User: The site on the phosphohistidine phosphatase SixA, from Alphaproteobacteria, mixes charged side chains, which are costly to take out of water, with exposed nonpolar ones. How does a 75-residue minibinder cope with both?

Target: MSRTLILIRHCKSDWTTDAPTDHDRVLNPRGRRDAPRIGAWLAARDLIPDTVLCSDAQRTQETWERIATRLPSQPPVSLSHALYLAEPAAMLHAIRKAAGKTVALVGHCPGILTLAWDLAAMPVADPDFGAYPTGAVTVFDFDDATWGAVEQGEIRAFVTPRSLPDPA

Starting binder: MPPAEGISLKELKEFAEHVKEAAKEVGVENLGFISEKDRGRIMLIAVAKFKEKYPDKSEQGLDLNLFDILEMLSD

Expert: Every structure and outcome here is predicted, and nothing is measured. At the start, the binder's third helix sets Asp68 against target Arg9, Arg25 and Arg59, and Phe67 against target Cys109, Pro110 and Leu113. Its first and third helices both touch target Trp15. Each trial alters the best design so far, the incumbent, and is judged against it.

User: What does Asp63→Tyr do in helix 3?

Expert: Computed binding goes up sharply, making this the incumbent. The aspartate has no steady partner, whereas the tyrosine rests on target Pro110, a nonpolar ring that plausibly suits an aromatic face. Binder Asp68 also gains a hydrogen bond to target His10, although those to target Thr17 and Asp22 disappear.

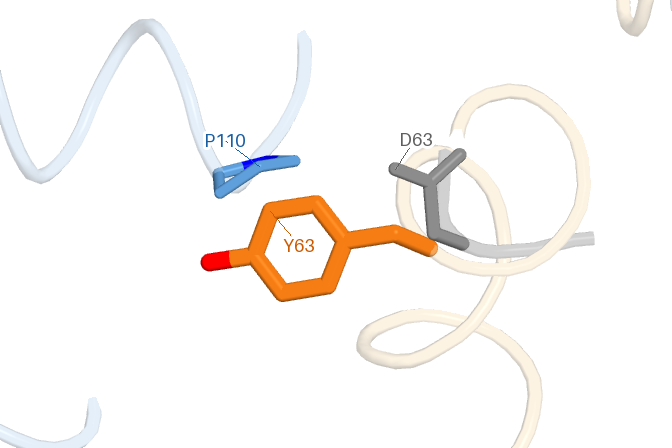
Asp63→Tyr beside Pro110, with the old side chain gray, the new one orange and target residues blue. These views use one predicted model apiece and draw its polar contacts as dashes; some don't hold up in repeat predictions, and the text doesn't count them.

User: And Phe33→Ile, in a loop?

Expert: It ranks about the same, so the incumbent stays. Phenylalanine lies against target Pro127, while isoleucine only grazes Pro127, Asp128 and Ala131. That packing seems to matter little.

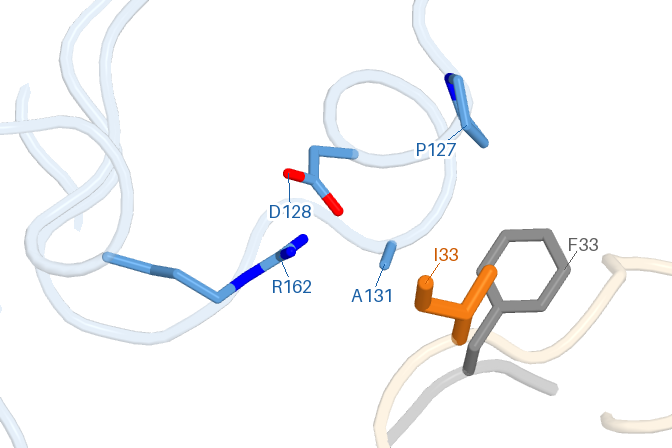
Phe33→Ile near target Pro127, Asp128 and Ala131.

User: What about Pro3→Trp, in the N-terminal loop?

Expert: The predicted effect is negative, and proline stays. Either residue merely brushes target Leu85, so the contacts leave the decline unexplained.

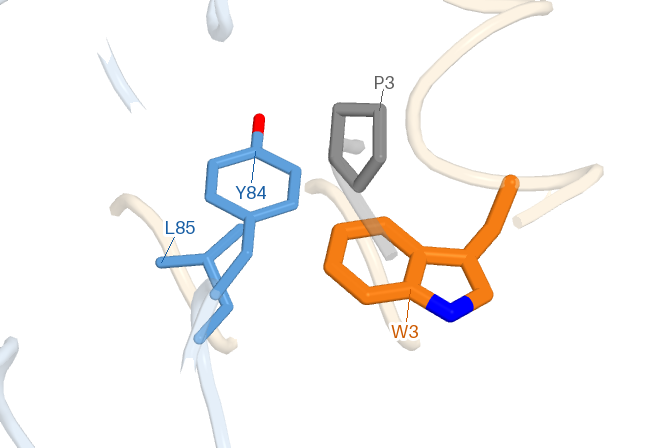
Pro3→Trp near target Tyr84 and Leu85, with the old binder overlaid on the new pose.

User: How does Glu71→Trp fare in helix 3?

Expert: It ranks far worse and is dropped. Glutamate forms a salt bridge with target Arg9 and hydrogen bonds with target Thr134 and Lys12. With tryptophan, the binder cannot be placed reliably. A bulky, uncharged ring probably fits this polar spot poorly.

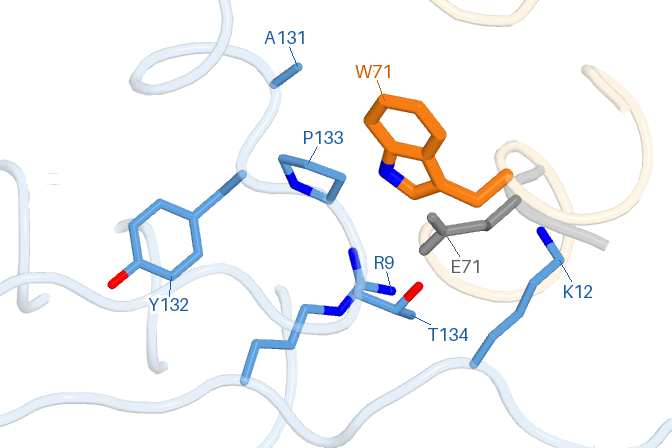
Glu71→Trp near target Arg9, Lys12 and Thr134.

User: Suppose Leu9→Ile in helix 1 comes with Glu71→Asp?

Expert: The modelled interface improves, and both swaps are carried forward. Binder residue 9 moves from target Trp15 and Ala19 to Thr21 and Asp22, keeping Arg25, while binder Leu12 now reaches Trp15. The shorter acid switches its salt bridge from target Arg9 to Lys12 and keeps a hydrogen bond to Thr134. Neither swap can be credited alone.

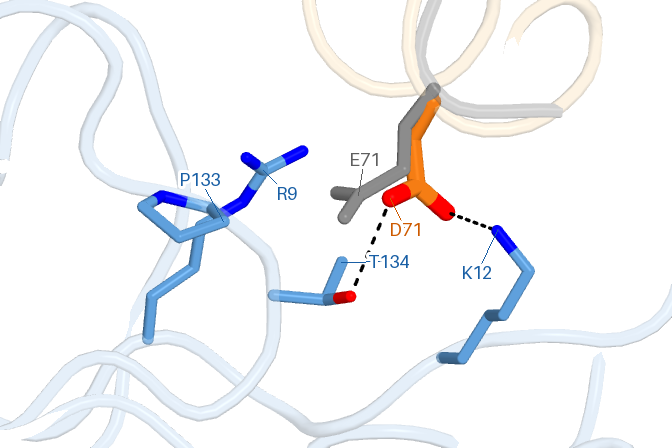
Glu71→Asp near target Arg9, Lys12 and Thr134.

User: What follows from Phe67→Leu in helix 3?

Expert: Computed binding goes down steeply, so phenylalanine remains. Leucine still meets target Cys109 and Pro110, but loses Leu113 and a backbone hydrogen bond to target Arg9. This nonpolar patch appears to need the ring's reach.

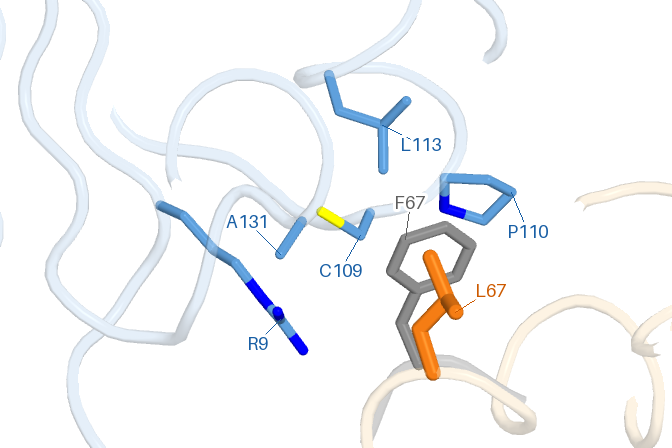
Phe67→Leu among target Arg9, Cys109, Pro110 and Leu113.

User: And Ile9→Tyr?

Expert: The modelled interface deteriorates greatly, and isoleucine stays. Tyrosine trades target Thr21 and Asp22 for Trp15 and Ala19. Meanwhile binder Leu12 loses its contact with Trp15, and binder Lys13 its hydrogen bond to that residue's backbone. The large ring may be crowding its neighbours.

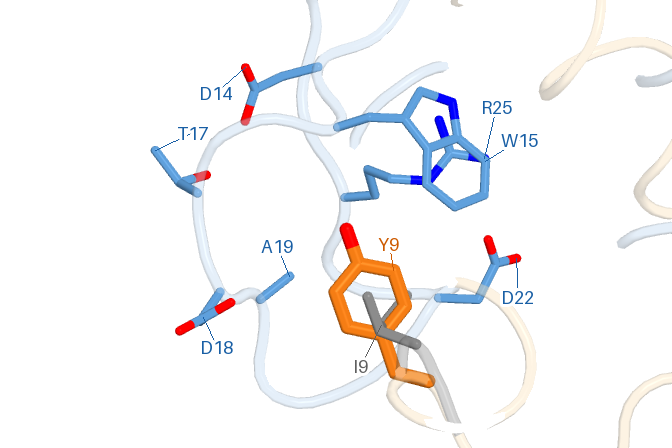
Ile9→Tyr near target Trp15, Ala19, Asp22 and Arg25.

User: What about Ile9→Pro?

Expert: The ranking hardly moves, leaving the incumbent in place. Proline has no lasting contact, and binder Leu12 and Lys13 let go of target Trp15. However, the binder shifts, bringing its Pro2 onto target Asp22 and its Phe33 onto target Asp128 and Pro133, which may compensate. Lost Trp15 contacts alone therefore seem insufficient to explain the tyrosine result.

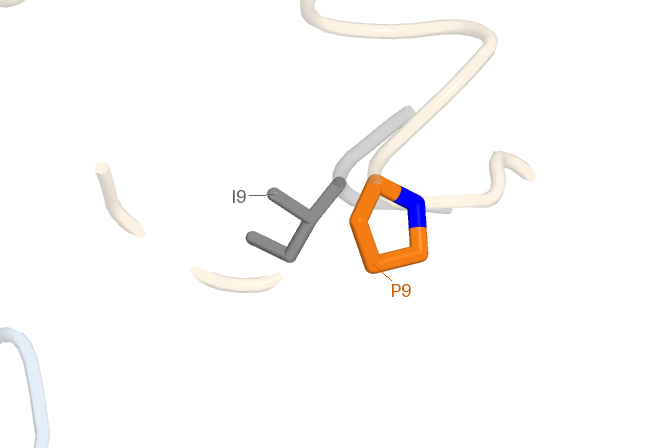
Ile9→Pro, with the old binder overlaid on the new pose and no target residue near enough to draw.

User: How does Ile69→Met do in helix 3?

Expert: The predicted effect is strongly negative, so it is discarded. Both side chains touch target Trp15. Binder Asp71 switches its salt bridge from target Lys12 to Arg9, and binder Asp75 gains one with target Arg30. None of this clearly explains the drop, though branched isoleucine may sit more firmly on the ring than flexible methionine.

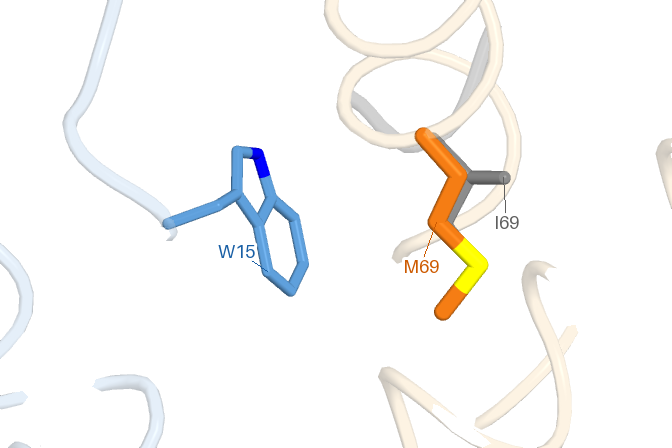
Ile69→Met beside target Trp15.

User: And its neighbour, Asp68→Glu?

Expert: That ranks worse, and aspartate is retained. Glutamate keeps all three arginine salt bridges and the hydrogen bond to target His10. It also reaches target Trp15, where binder Lys13 and Ile69 lose their packing. The extra methylene seems to intrude on that surface.

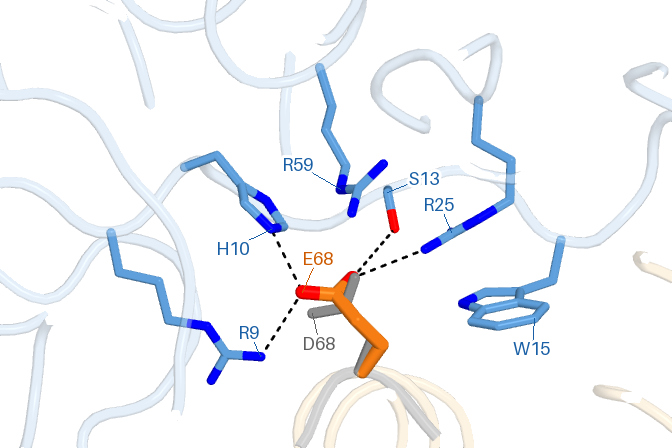
Asp68→Glu among target Arg9, His10, Trp15, Arg25 and Arg59.

User: What happens with Leu64→Ala plus Asp71→Glu, both in helix 3?

Expert: Computed binding goes down, and neither is kept. The small alanine holds target Leu85 but gives up Pro110. Glutamate holds target Thr134 but loses the salt bridge and hydrogen bond to Lys12. Either swap, or both, could be responsible.

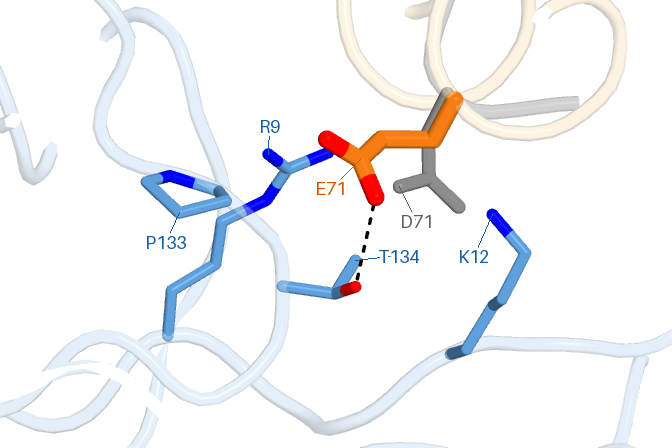
Asp71→Glu near target Arg9, Lys12 and Thr134.

User: What does Tyr63→Asn do?

Expert: The modelled interface deteriorates, so tyrosine stays. The small, polar asparagine scarcely reaches target Pro110, suggesting that the ring's packing there counts.

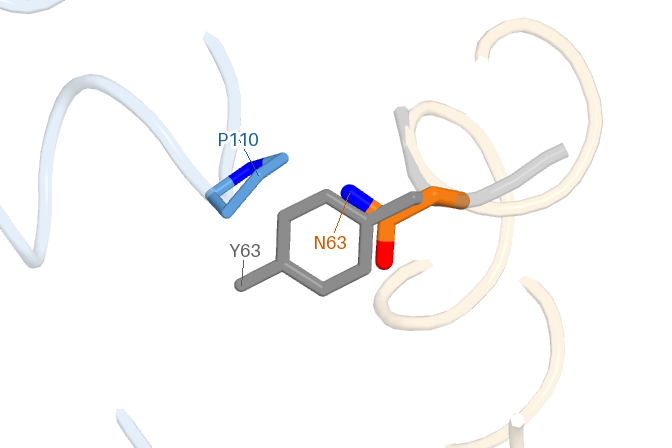
Tyr63→Asn beside target Pro110.

User: And Lys13→Ile, in helix 1?

Expert: Computed binding is essentially unchanged, and the incumbent stands. Lysine lies along target Trp15 and hydrogen-bonds to its backbone, while isoleucine only skims it. Those contacts appear dispensable.

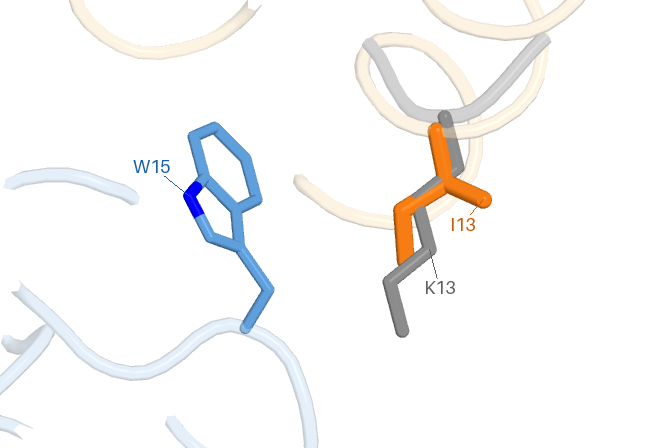
Lys13→Ile beside target Trp15.

User: How about Tyr63→Leu?

Expert: It ranks worse and is set aside. Leucine, like asparagine, makes only glancing contact with target Pro110. Being nonpolar is apparently not enough without the broad aromatic face.

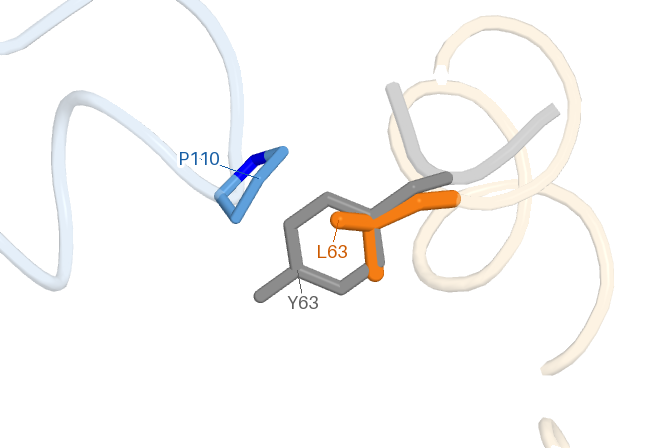
Tyr63→Leu beside target Pro110.

User: What comes of Pro2→Asn, in the N-terminal loop?

Expert: The predicted effect is positive, and this becomes the incumbent. Packing against target Tyr84 gives way to a hydrogen bond with its backbone, perhaps because asparagine can donate one and proline cannot. New contacts from binder Glu5, Phe33 and Gln60 to target Tyr84, Asp128 and Glu87, respectively, may also contribute.

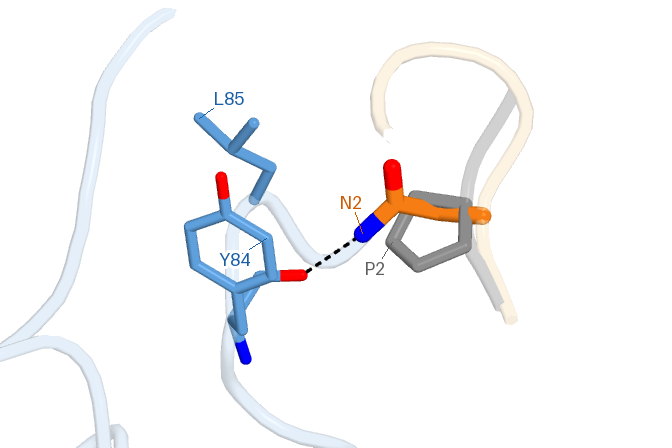
Pro2→Asn near target Tyr84 and Leu85.

User: And Gly32→Val, in a loop?

Expert: The predicted effect is neutral, so glycine remains. Both residues hardly meet target Ala131, and the added bulk finds no firm partner.

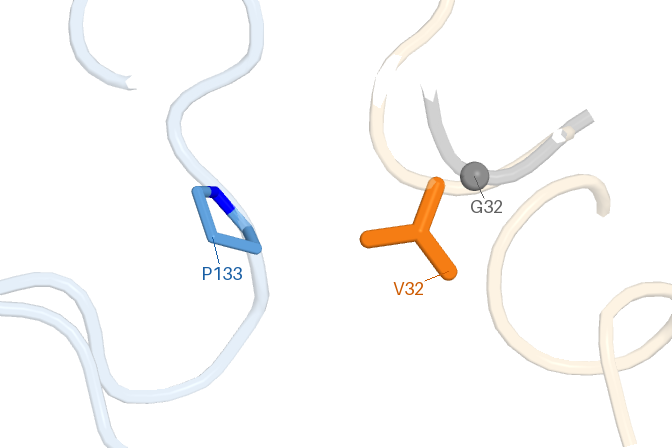
Gly32→Val near target Pro133.

User: What about Met72→Gln in helix 3?

Expert: Computed binding goes down, and methionine is kept. Both touch target Trp15, but a polar amide probably suits the indole less well than a thioether. Binder Phe33 and Gln60 also lose their contacts with target Asp128 and Glu87.

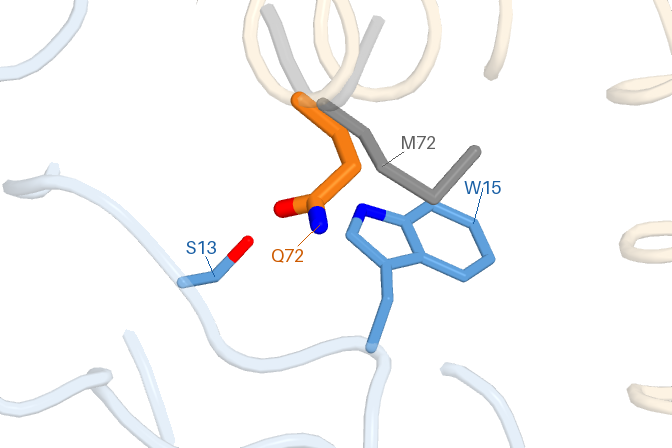
Met72→Gln near target Ser13 and Trp15.

User: Which design ranks highest overall?

Expert: The one carrying Pro2→Asn, Leu9→Ile, Asp63→Tyr and Glu71→Asp. It ranks far better than the start, and its interface is confidently predicted.

Final binder: MNPAEGISIKELKEFAEHVKEAAKEVGVENLGFISEKDRGRIMLIAVAKFKEKYPDKSEQGLYLNLFDILDMLSD

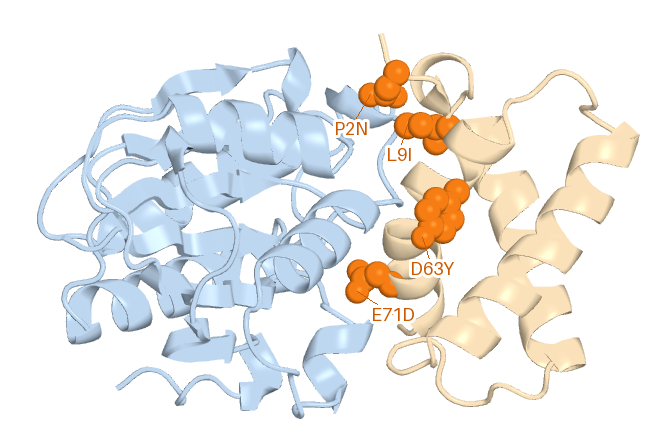
The final complex, with the target pale blue, the binder pale orange and side chains that differ from the start as orange spheres.

User: So what does this target want from a binder?

Expert: The predictions favor an interface carried by binder helix 3, with acids facing the basic residues and well-fitted nonpolar groups around them. Short Asp68 suits the target's three arginines. Position 71 favors an acid near target Lys12 and Thr134, though aspartate's edge over glutamate is never isolated. Aromatic Tyr63 and Phe67 cover the patch around target Pro110, alongside binder Leu64, while Ile69 and Met72 cover target Trp15. Outside that helix, the predictions favor a hydrogen-bonding Asn2 by target Tyr84, and binder positions 13, 32 and 33 tolerate the swaps tried.

They argue against large rings at binder positions 3, 9 and 71, losing the rings at 63 and 67, and a polar amide at 72. Even conservative swaps, such as a longer acid at 68 or methionine at 69, lower predicted binding.